Scientist: The target is a DUF4268 domain-containing protein from Flavobacterium, possibly one domain of it: MNFSFEKPNHTFIRYETIENIEIYNQFLNWLKGEFDLYLMEESDSLKVYFPNGLFSVTLFSDNEKDLVIEIKIIGKTVKTANQMVLRIDTLYNHLHKVFYK

The starting design is a 94-residue minibinder: SDDDDVTPEVVGNNVVFTYGKAKVPVPKSTFLDALKERRFKKVVAPLPDGSDLIILILPLEDDDDPDDDNTLMVVVSKKTNGKLRLLAVWWLKV

In silico complex, binder last:
């Protein structure tokens, strides 16, 4: 019975801009609604633990104009990670259509 | 600097997580129970600086990959004043 620890191989990190804190909070609310069946931890970041992976959304920096957020996705397989990337991208693009006319 | 590094090591019947000067033993049975029960386990260990080390142990979903039945996601975070900082993630194969 051997325990073997391996670092994740399928990590995606991207940085996106969001106009202000109100839109950021709306993005978090949409994420929480989309993934409401999964274990979540929310503090200064949102962490969602989905089957075979996790993602986090963190306020990375506040420049003079926009908020910069970090979206990190870790999956057991490239398939799992890519599926989650697509779901998060869908919400981010919808956020953009609703609030950035 | 790697001062925030967490290292797991199997020592006897425990996995010992080392973070700085802190050593947090977690029995192997905790990991085996997570696999057997298909339920996450959470370990909270207070640290000398007043923060907590949080170790989440999550079973992977059974899919087309047979390795998933014997693999756990181990997530280690530090909780300081209500704020969580992700320190490390591993796939633990049993």
């Amino acid at each position: 019975m051997n325990f073997s620890f391996e670092k994740p191989n399928h990590t995606f990190i991207r940085y996106e801009t969001i106009e202000n804190i109100e839109i950021y909070n709306q993005f978090l609310n949409w994420l929480k609604g989309e993934f409401d069946l999964y274990l979540m931890e929310e503090s200064d970041s949102l962490k969602v633990y989905f089957p075979n992976g996790l993602f986090s959304v963190t306020l990375f920096s506040d420049n003079e104009k926009d908020l910069v957020i970090e979206i990190k996705i870790i999956g057991k397989t490239v398939k799992t990670a890519n599926q989650m990337v697509l779901r998060i991208d869908t919400l981010y693009n919808h956020l953009h259509k609703v609030f950035y006319k | 600097s790697d001062d925030d590094d967490v290292t797991p090591e199997v020592v006897g019947n425990n996995v010992v997580f080392t973070y700085g000067k802190a050593k947090v033993p977690v029995p192997k049975s905790t990991f085996l129970d997570a696999l057997k029960e298909r339920r996450f386990k959470k370990v909270v260990a207070p640290l000398p600086d007043g923060s907590d080390l949080i170790i989440l142990i999550l079973p992977l979903e059974d899919d087309d990959d047979p390795d998933d039945d014997n693999t756990l996601m181990v997530v280690v975070s530090k909780k300081t004043n209500g704020k969580l900082r992700l320190l490390a993630v591993w796939w633990l194969k049993v």

Where do they meet?

Colleague: The structures are computed, and every effect I describe rests on a prediction rather than a measurement. The binder's last strand pairs with the target strand spanning S4 to E6. Target F3 lies against binder V10, V15, K28, F31, L32, L92 and V94, while target Y49 meets binder L56, L58 and V75.

Scientist: I'm tempted to drop the mutant with F to Y at position 40 and L to I at 84. Would I miss a better binder?

Colleague: Yes, keep it; it is predicted to bind better. Either ring at loop position 40 rests on target L39. Strand residue 84 shifts its packing from target E41 to S43, and its backbone hydrogen bonding from S43 to D44 and K47. Neither change can take sole credit, and both enter the working design, our reference for comparison.

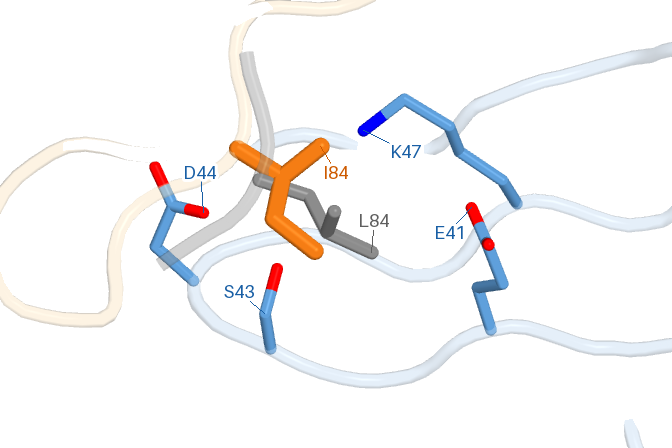
L to I at position 84 near target E41, S43, D44 and K47, with the old side chain gray, the new one orange and the target blue. Here and below, any dashes link polar atoms that lie close in one sampled model; the description keeps to bonds found in a majority of the models.

Scientist: Describe how the mutant with M to T at position 73 and L to E at 86 binds.

Colleague: More weakly than the working design, in the prediction. Binder E86 gains a salt bridge to target K72, but the short, polar threonine on the neighboring strand loses methionine's contact with target G53. Some packing against target F3, L54 and K76 also goes, and the pair is set aside.

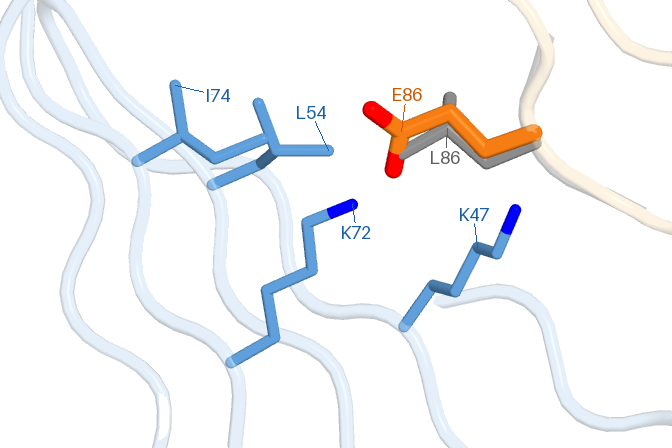
L to E at position 86, with target K47, L54, K72 and I74.

Scientist: Is it true that W to R at position 91 leaves binding unaffected?

Colleague: No, predicted binding drops sharply. Binder W91, in the last strand, lies against target E6, P8, G75 and K76. Arginine keeps the backbone hydrogen bond and packing with E6 but loses the rest, probably because a flexible, charged chain cannot replace a broad ring.

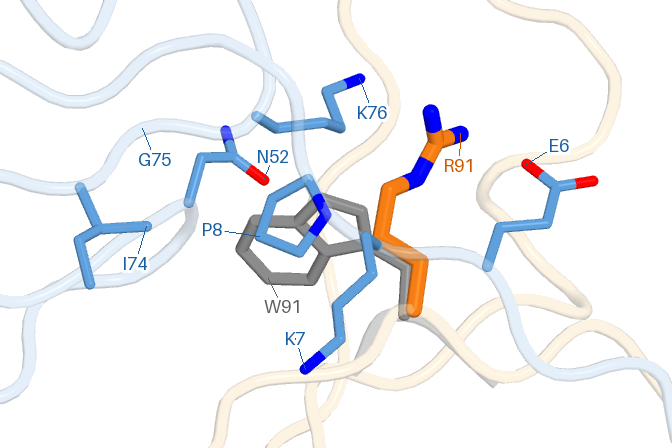
W to R at position 91, with target E6, P8, G75 and K76.

Scientist: Is binding diminished with W to H at position 91 and K to S at 93?

Colleague: Yes, greatly, by the prediction. Binder W91 and K93 pair through their backbones with target E6 and S4. Both replacements are smaller, but the mutant cannot be placed reliably on the target, so I can't say which contacts fail.

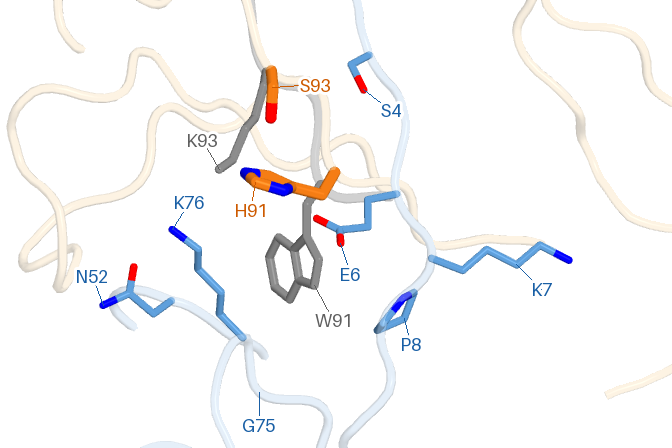
W to H at position 91 and K to S at 93, laid onto the earlier design's pose near target S4, E6, P8 and K76.

Scientist: Would I miss a better binder by skipping V to A at position 75 with K to H at 93?

Colleague: No, skip it; computed binding declines steeply. Binder V75 reaches target Y49 and L54 from its strand, and alanine may leave a gap there. With no dependable pose, and position 93 changing too, that remains a guess.

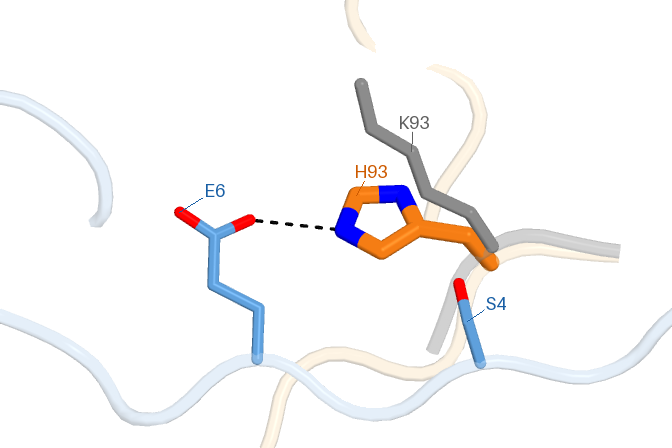
K to H at position 93, with target S4 and E6.

Scientist: How does W to R at position 91 with L to Y at 92 compare with the working design?

Colleague: It is expected to bind far more weakly, and its placement is uncertain. Binder L92 nestles against target F3, S4 and F5, where tyrosine may be too bulky. However, arginine at 91 is already costly alone, so the tyrosine's share is unknown.

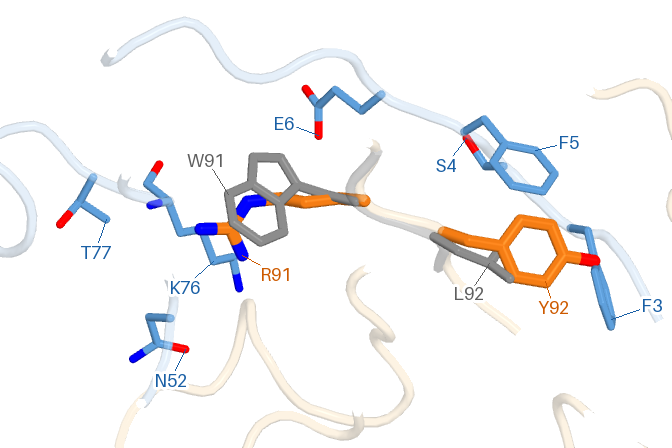
W to R at position 91 and L to Y at 92, laid onto the earlier design's pose near target F3, F5, E6 and K76.

Scientist: Would W to V at position 91 and L to I at 92 leave binding as it is?

Colleague: No, modelled binding falls a long way, and no trustworthy pose emerges. Both replacements are hydrophobic and favor strands, which suggests that this stretch, facing target F3 through P8, also needs a particular size and shape.

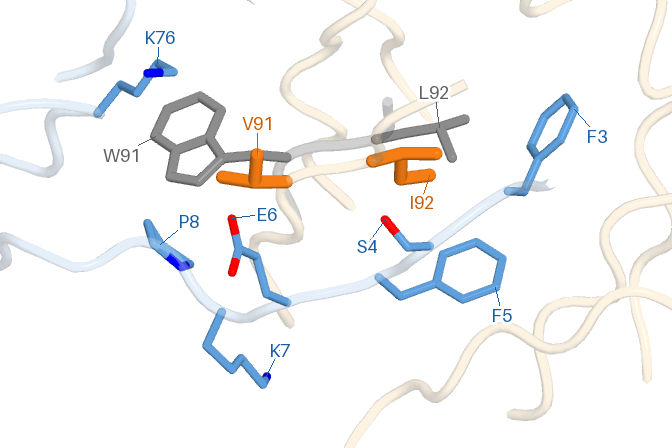
W to V at position 91 and L to I at 92, with target F3, F5, P8 and K76.

Scientist: Is binding diminished by W to M at position 91 alone?

Colleague: Yes, the predicted loss is large. Methionine keeps the backbone bond to target E6 and still touches P8 and K76, but gives up packing with E6 and G75. Binder L92 also loses target S4. Even a long nonpolar chain seems a poor substitute for tryptophan's flat surface, so W91 stays.

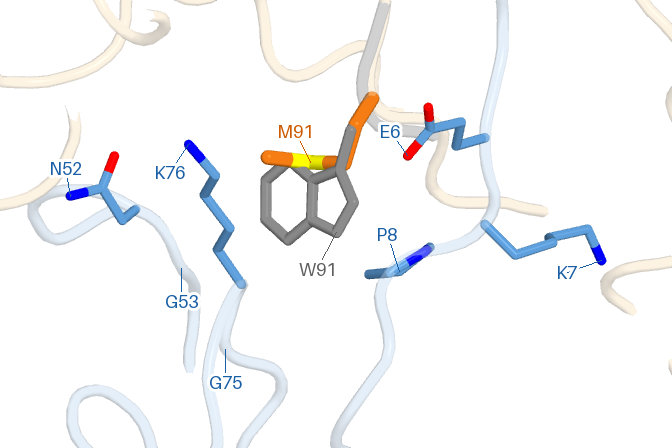
W to M at position 91, with target E6, P8, G75 and K76.

Scientist: I'm inclined to drop L to Y at position 32 with L to V at 58. Would I lose a better binder?

Colleague: No, drop it; predicted binding declines. In the binder's helix, Y32 keeps leucine's contact with target F3 but loses M1, while the shorter V58 hardly reaches target Y49 from its strand. Binder L60 and V94 also lose target K76 and M1, respectively. Either change could be responsible.

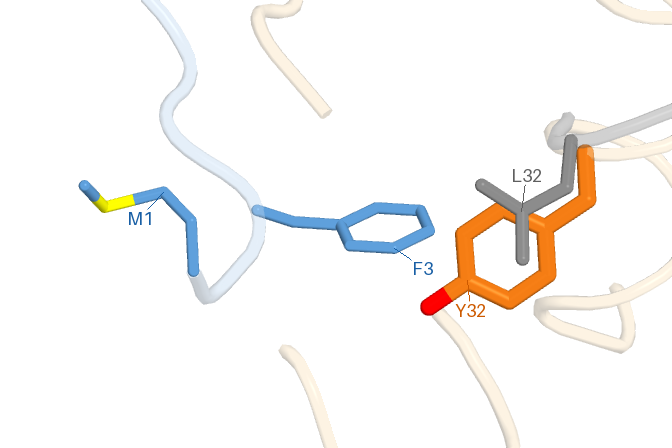
L to Y at position 32, with target M1 and F3.

Scientist: Describe binding with L to I at position 58 and D to K at 68.

Colleague: It is computed to be much weaker, with no reliable pose. In the working design, L58 touches target Y49 and loop residue D68 forms a salt bridge with target K76. Lysine could repel K76, and isoleucine's branching could fit Y49 poorly, but I can't separate the two.

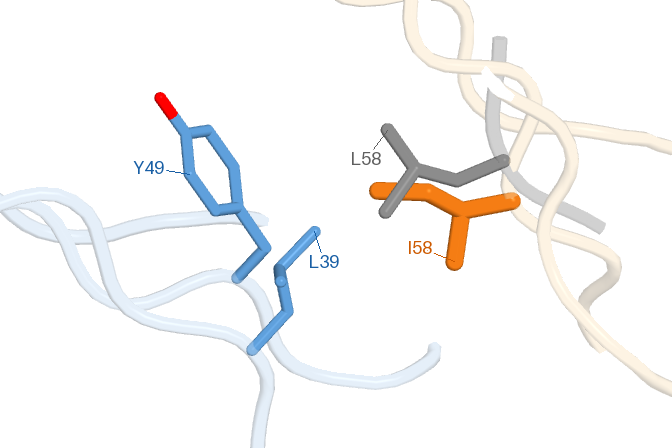
L to I at position 58, with target L39 and Y49.

Scientist: Is it true that V to R at position 94 makes no difference?

Colleague: Yes, predicted binding is essentially unaffected. At the binder's tip, arginine keeps target F3 and loses M1, and some packing elsewhere against target F3, S4 and G75 lapses. A terminal residue may simply let its charge point into water. The working design keeps valine.

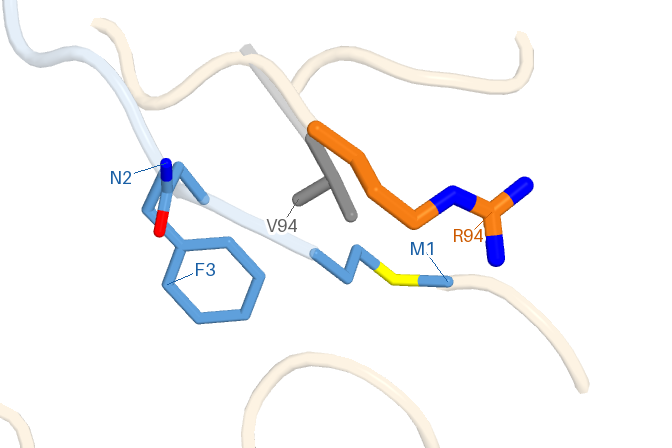
V to R at position 94, with target M1, N2 and F3.

Scientist: Does binding suffer with L to Q at position 60 and V to W at 74?

Colleague: Yes, severely, in the prediction. Loop residue 60 trades target K76 for P51 and N52, hydrogen bonding to the N52 backbone. Strand residue W74 now leans on target F5, as does binder V10. Yet binder I84, W91 and L92 lose target S43, G75 and S4, respectively, so the new contacts may come at the last strand's expense.

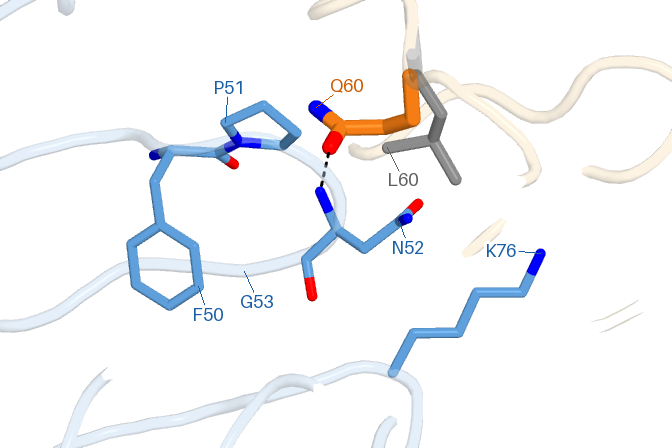
L to Q at position 60, with target P51, N52 and K76.

Scientist: If I leave out Y to W at position 40, am I missing a better binder?

Colleague: No, leave it out; binding is expected to decline. Both rings sit against target L39, so the contacts don't explain the difference.

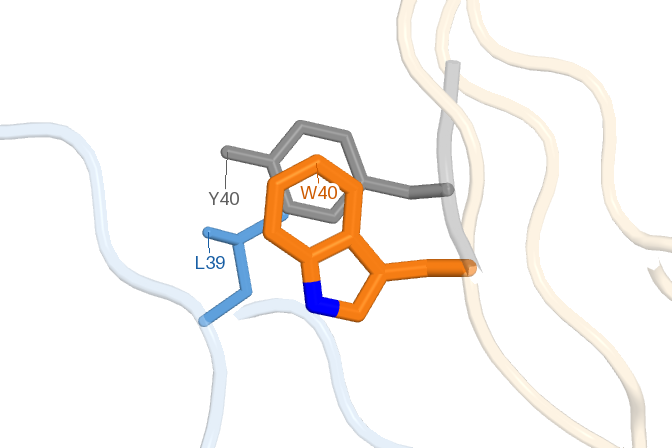
Y to W at position 40, with target L39.

Scientist: How does the mutant with L to K at position 56 and L to S at 58 bind?

Colleague: Far more weakly than the working design, as modelled. Together these strand leucines cover target L39 and Y49. Binder K56 instead forms a salt bridge with target E41, and S58 makes no lasting contact. Elsewhere, binder S77 gains a hydrogen bond to target K47, binder I84 loses target S43 and D44, and binder K93 nears the like-charged target K76. The polar gains apparently cannot repay the lost hydrophobic cover.

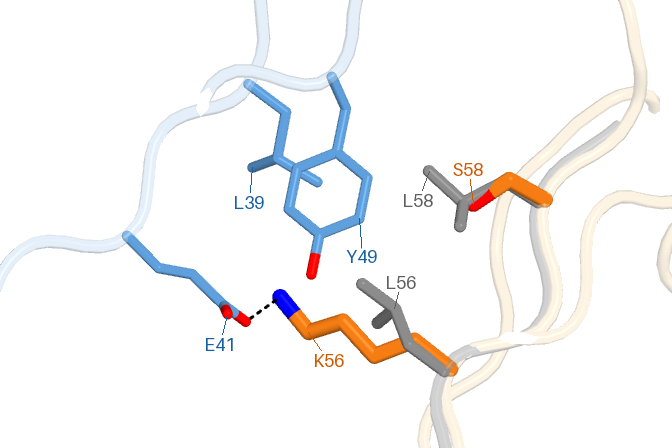
L to K at position 56 and L to S at 58, with target L39, E41 and Y49.

Scientist: Would W to D at position 90 leave binding unaffected?

Colleague: No, computed binding drops heavily. Binder W90 spreads across target F5, E6 and K7 where the strands pair. A small, charged aspartate probably cannot replace that surface and is also a poor strand former, though the mutant's pose is too uncertain to inspect.

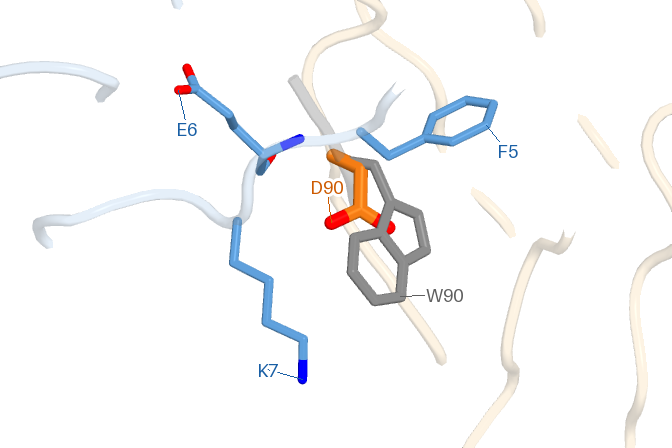
W to D at position 90, with target F5, E6 and K7.

Scientist: Is binding diminished by L to E at position 86 on its own?

Colleague: No, it is predicted to be enhanced. Leucine only grazes target K47, K72 and I74, whereas glutamate lies along K47 and forms salt bridges with both lysines. That seems to outweigh binder D68 losing its bridge to target K76 and binder V75 losing target L54. E86 joins the working design, and threonine at 73 becomes the likely cause of the earlier pair's decline.

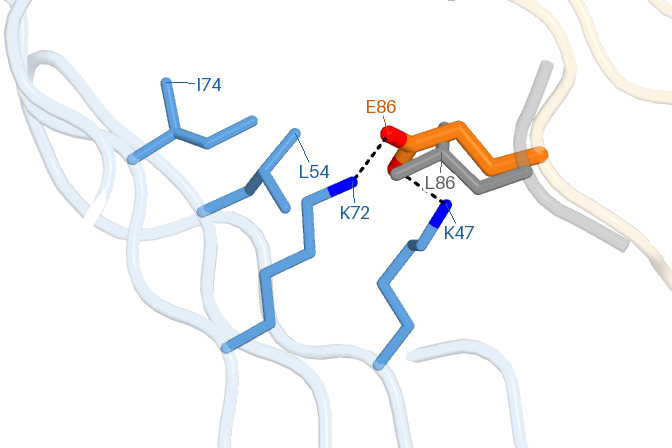
L to E at position 86, with target K47, L54, K72 and I74.

Scientist: I'm tempted to drop L to I at position 32 with Y to W at 40. Would that cost me a better binder?

Colleague: No, predicted binding is about the same, so neither is adopted. Binder I32 keeps target F3 but loses M1, and W40 stays on target L39. Binder D68 regains its bridge to target K76, while some packing elsewhere on target L39, Y49 and K47 goes. Why W40 is tolerated here is unclear, since both positions 32 and 86 differ from its earlier setting.

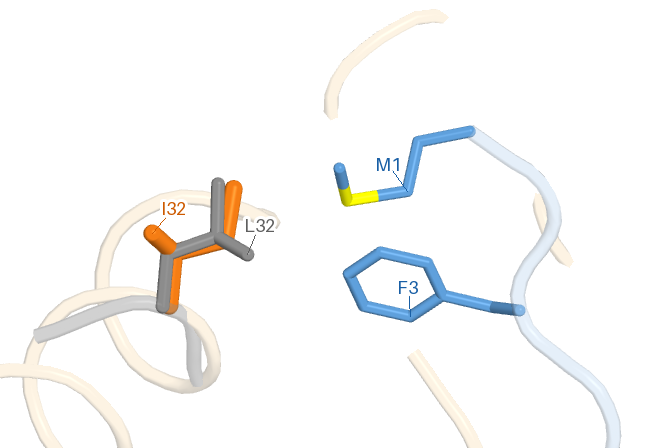
L to I at position 32, with target M1 and F3.

Scientist: Describe how N to A at position 70 compares with the working design.

Colleague: It is predicted to bind more tightly, and is carried forward. The loop asparagine has no stable target contact, while alanine's backbone hydrogen bonds to target K76. That lysine also gains a backbone hydrogen bond from binder E61, a salt bridge from D63 and packing from D68. The smaller side chain may let the acidic loop settle around it.

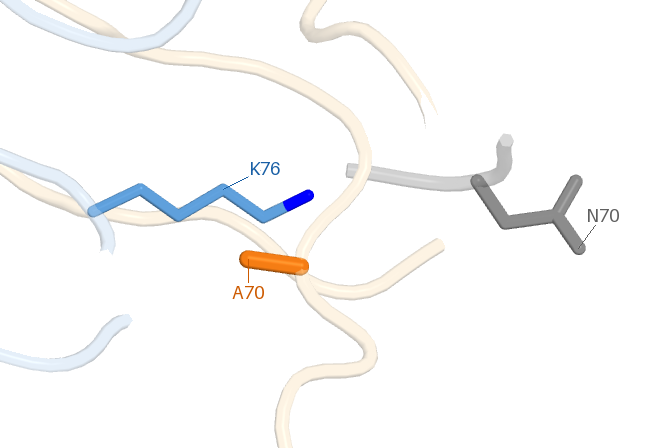
N to A at position 70 near target K76, with the old binder laid onto the new pose.

Scientist: Is it true that E to L at position 86 would now leave binding unaffected?

Colleague: No, modelled binding drops sharply. Leucine merely brushes target K47, and the salt bridges to K47 and K72 vanish, which supports charge pairing as glutamate's contribution. E86 stays.

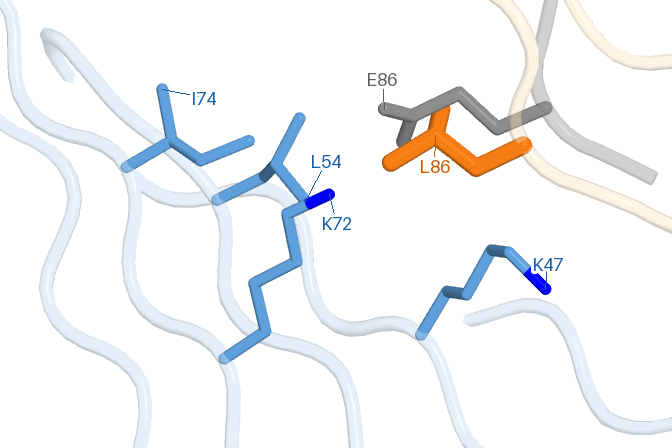
E to L at position 86, with target K47, L54, K72 and I74.

Scientist: Which design ranks best overall?

Colleague: The one with F to Y at position 40, N to A at 70, L to I at 84 and L to E at 86, predicted to bind far better than the start: SDDDDVTPEVVGNNVVFTYGKAKVPVPKSTFLDALKERRYKKVVAPLPDGSDLIILILPLEDDDDPDDDATLMVVVSKKTNGKIRELAVWWLKV

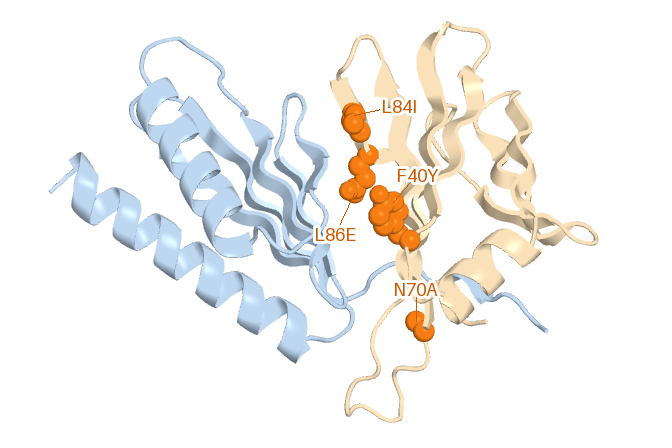
The final complex, with the target pale blue, the binder pale orange and side chains that differ from the start as orange spheres.

Scientist: So what does this target want from a binder?

Colleague: The predictions favor a strand that pairs with target S4 and E6 and carries tryptophans at 90 and 91, with L92 beside them. They favor nonpolar cover from binder L32 on target M1 and F3, and from binder L56, L58, M73 and V75 around target Y49 and L54, though the evidence for these and L92 comes from paired changes. Binder Y40 and I84 are likewise supported only together.

They also favor acidic partners for the target's lysines: glutamate at 86 for K47 and K72, and binder D63 and D68 for K76, with a small alanine at 70. Position 94 tolerates arginine. They argue against replacing either tryptophan, making 56 and 58 polar, or accepting new contacts that loosen the last strand's packing.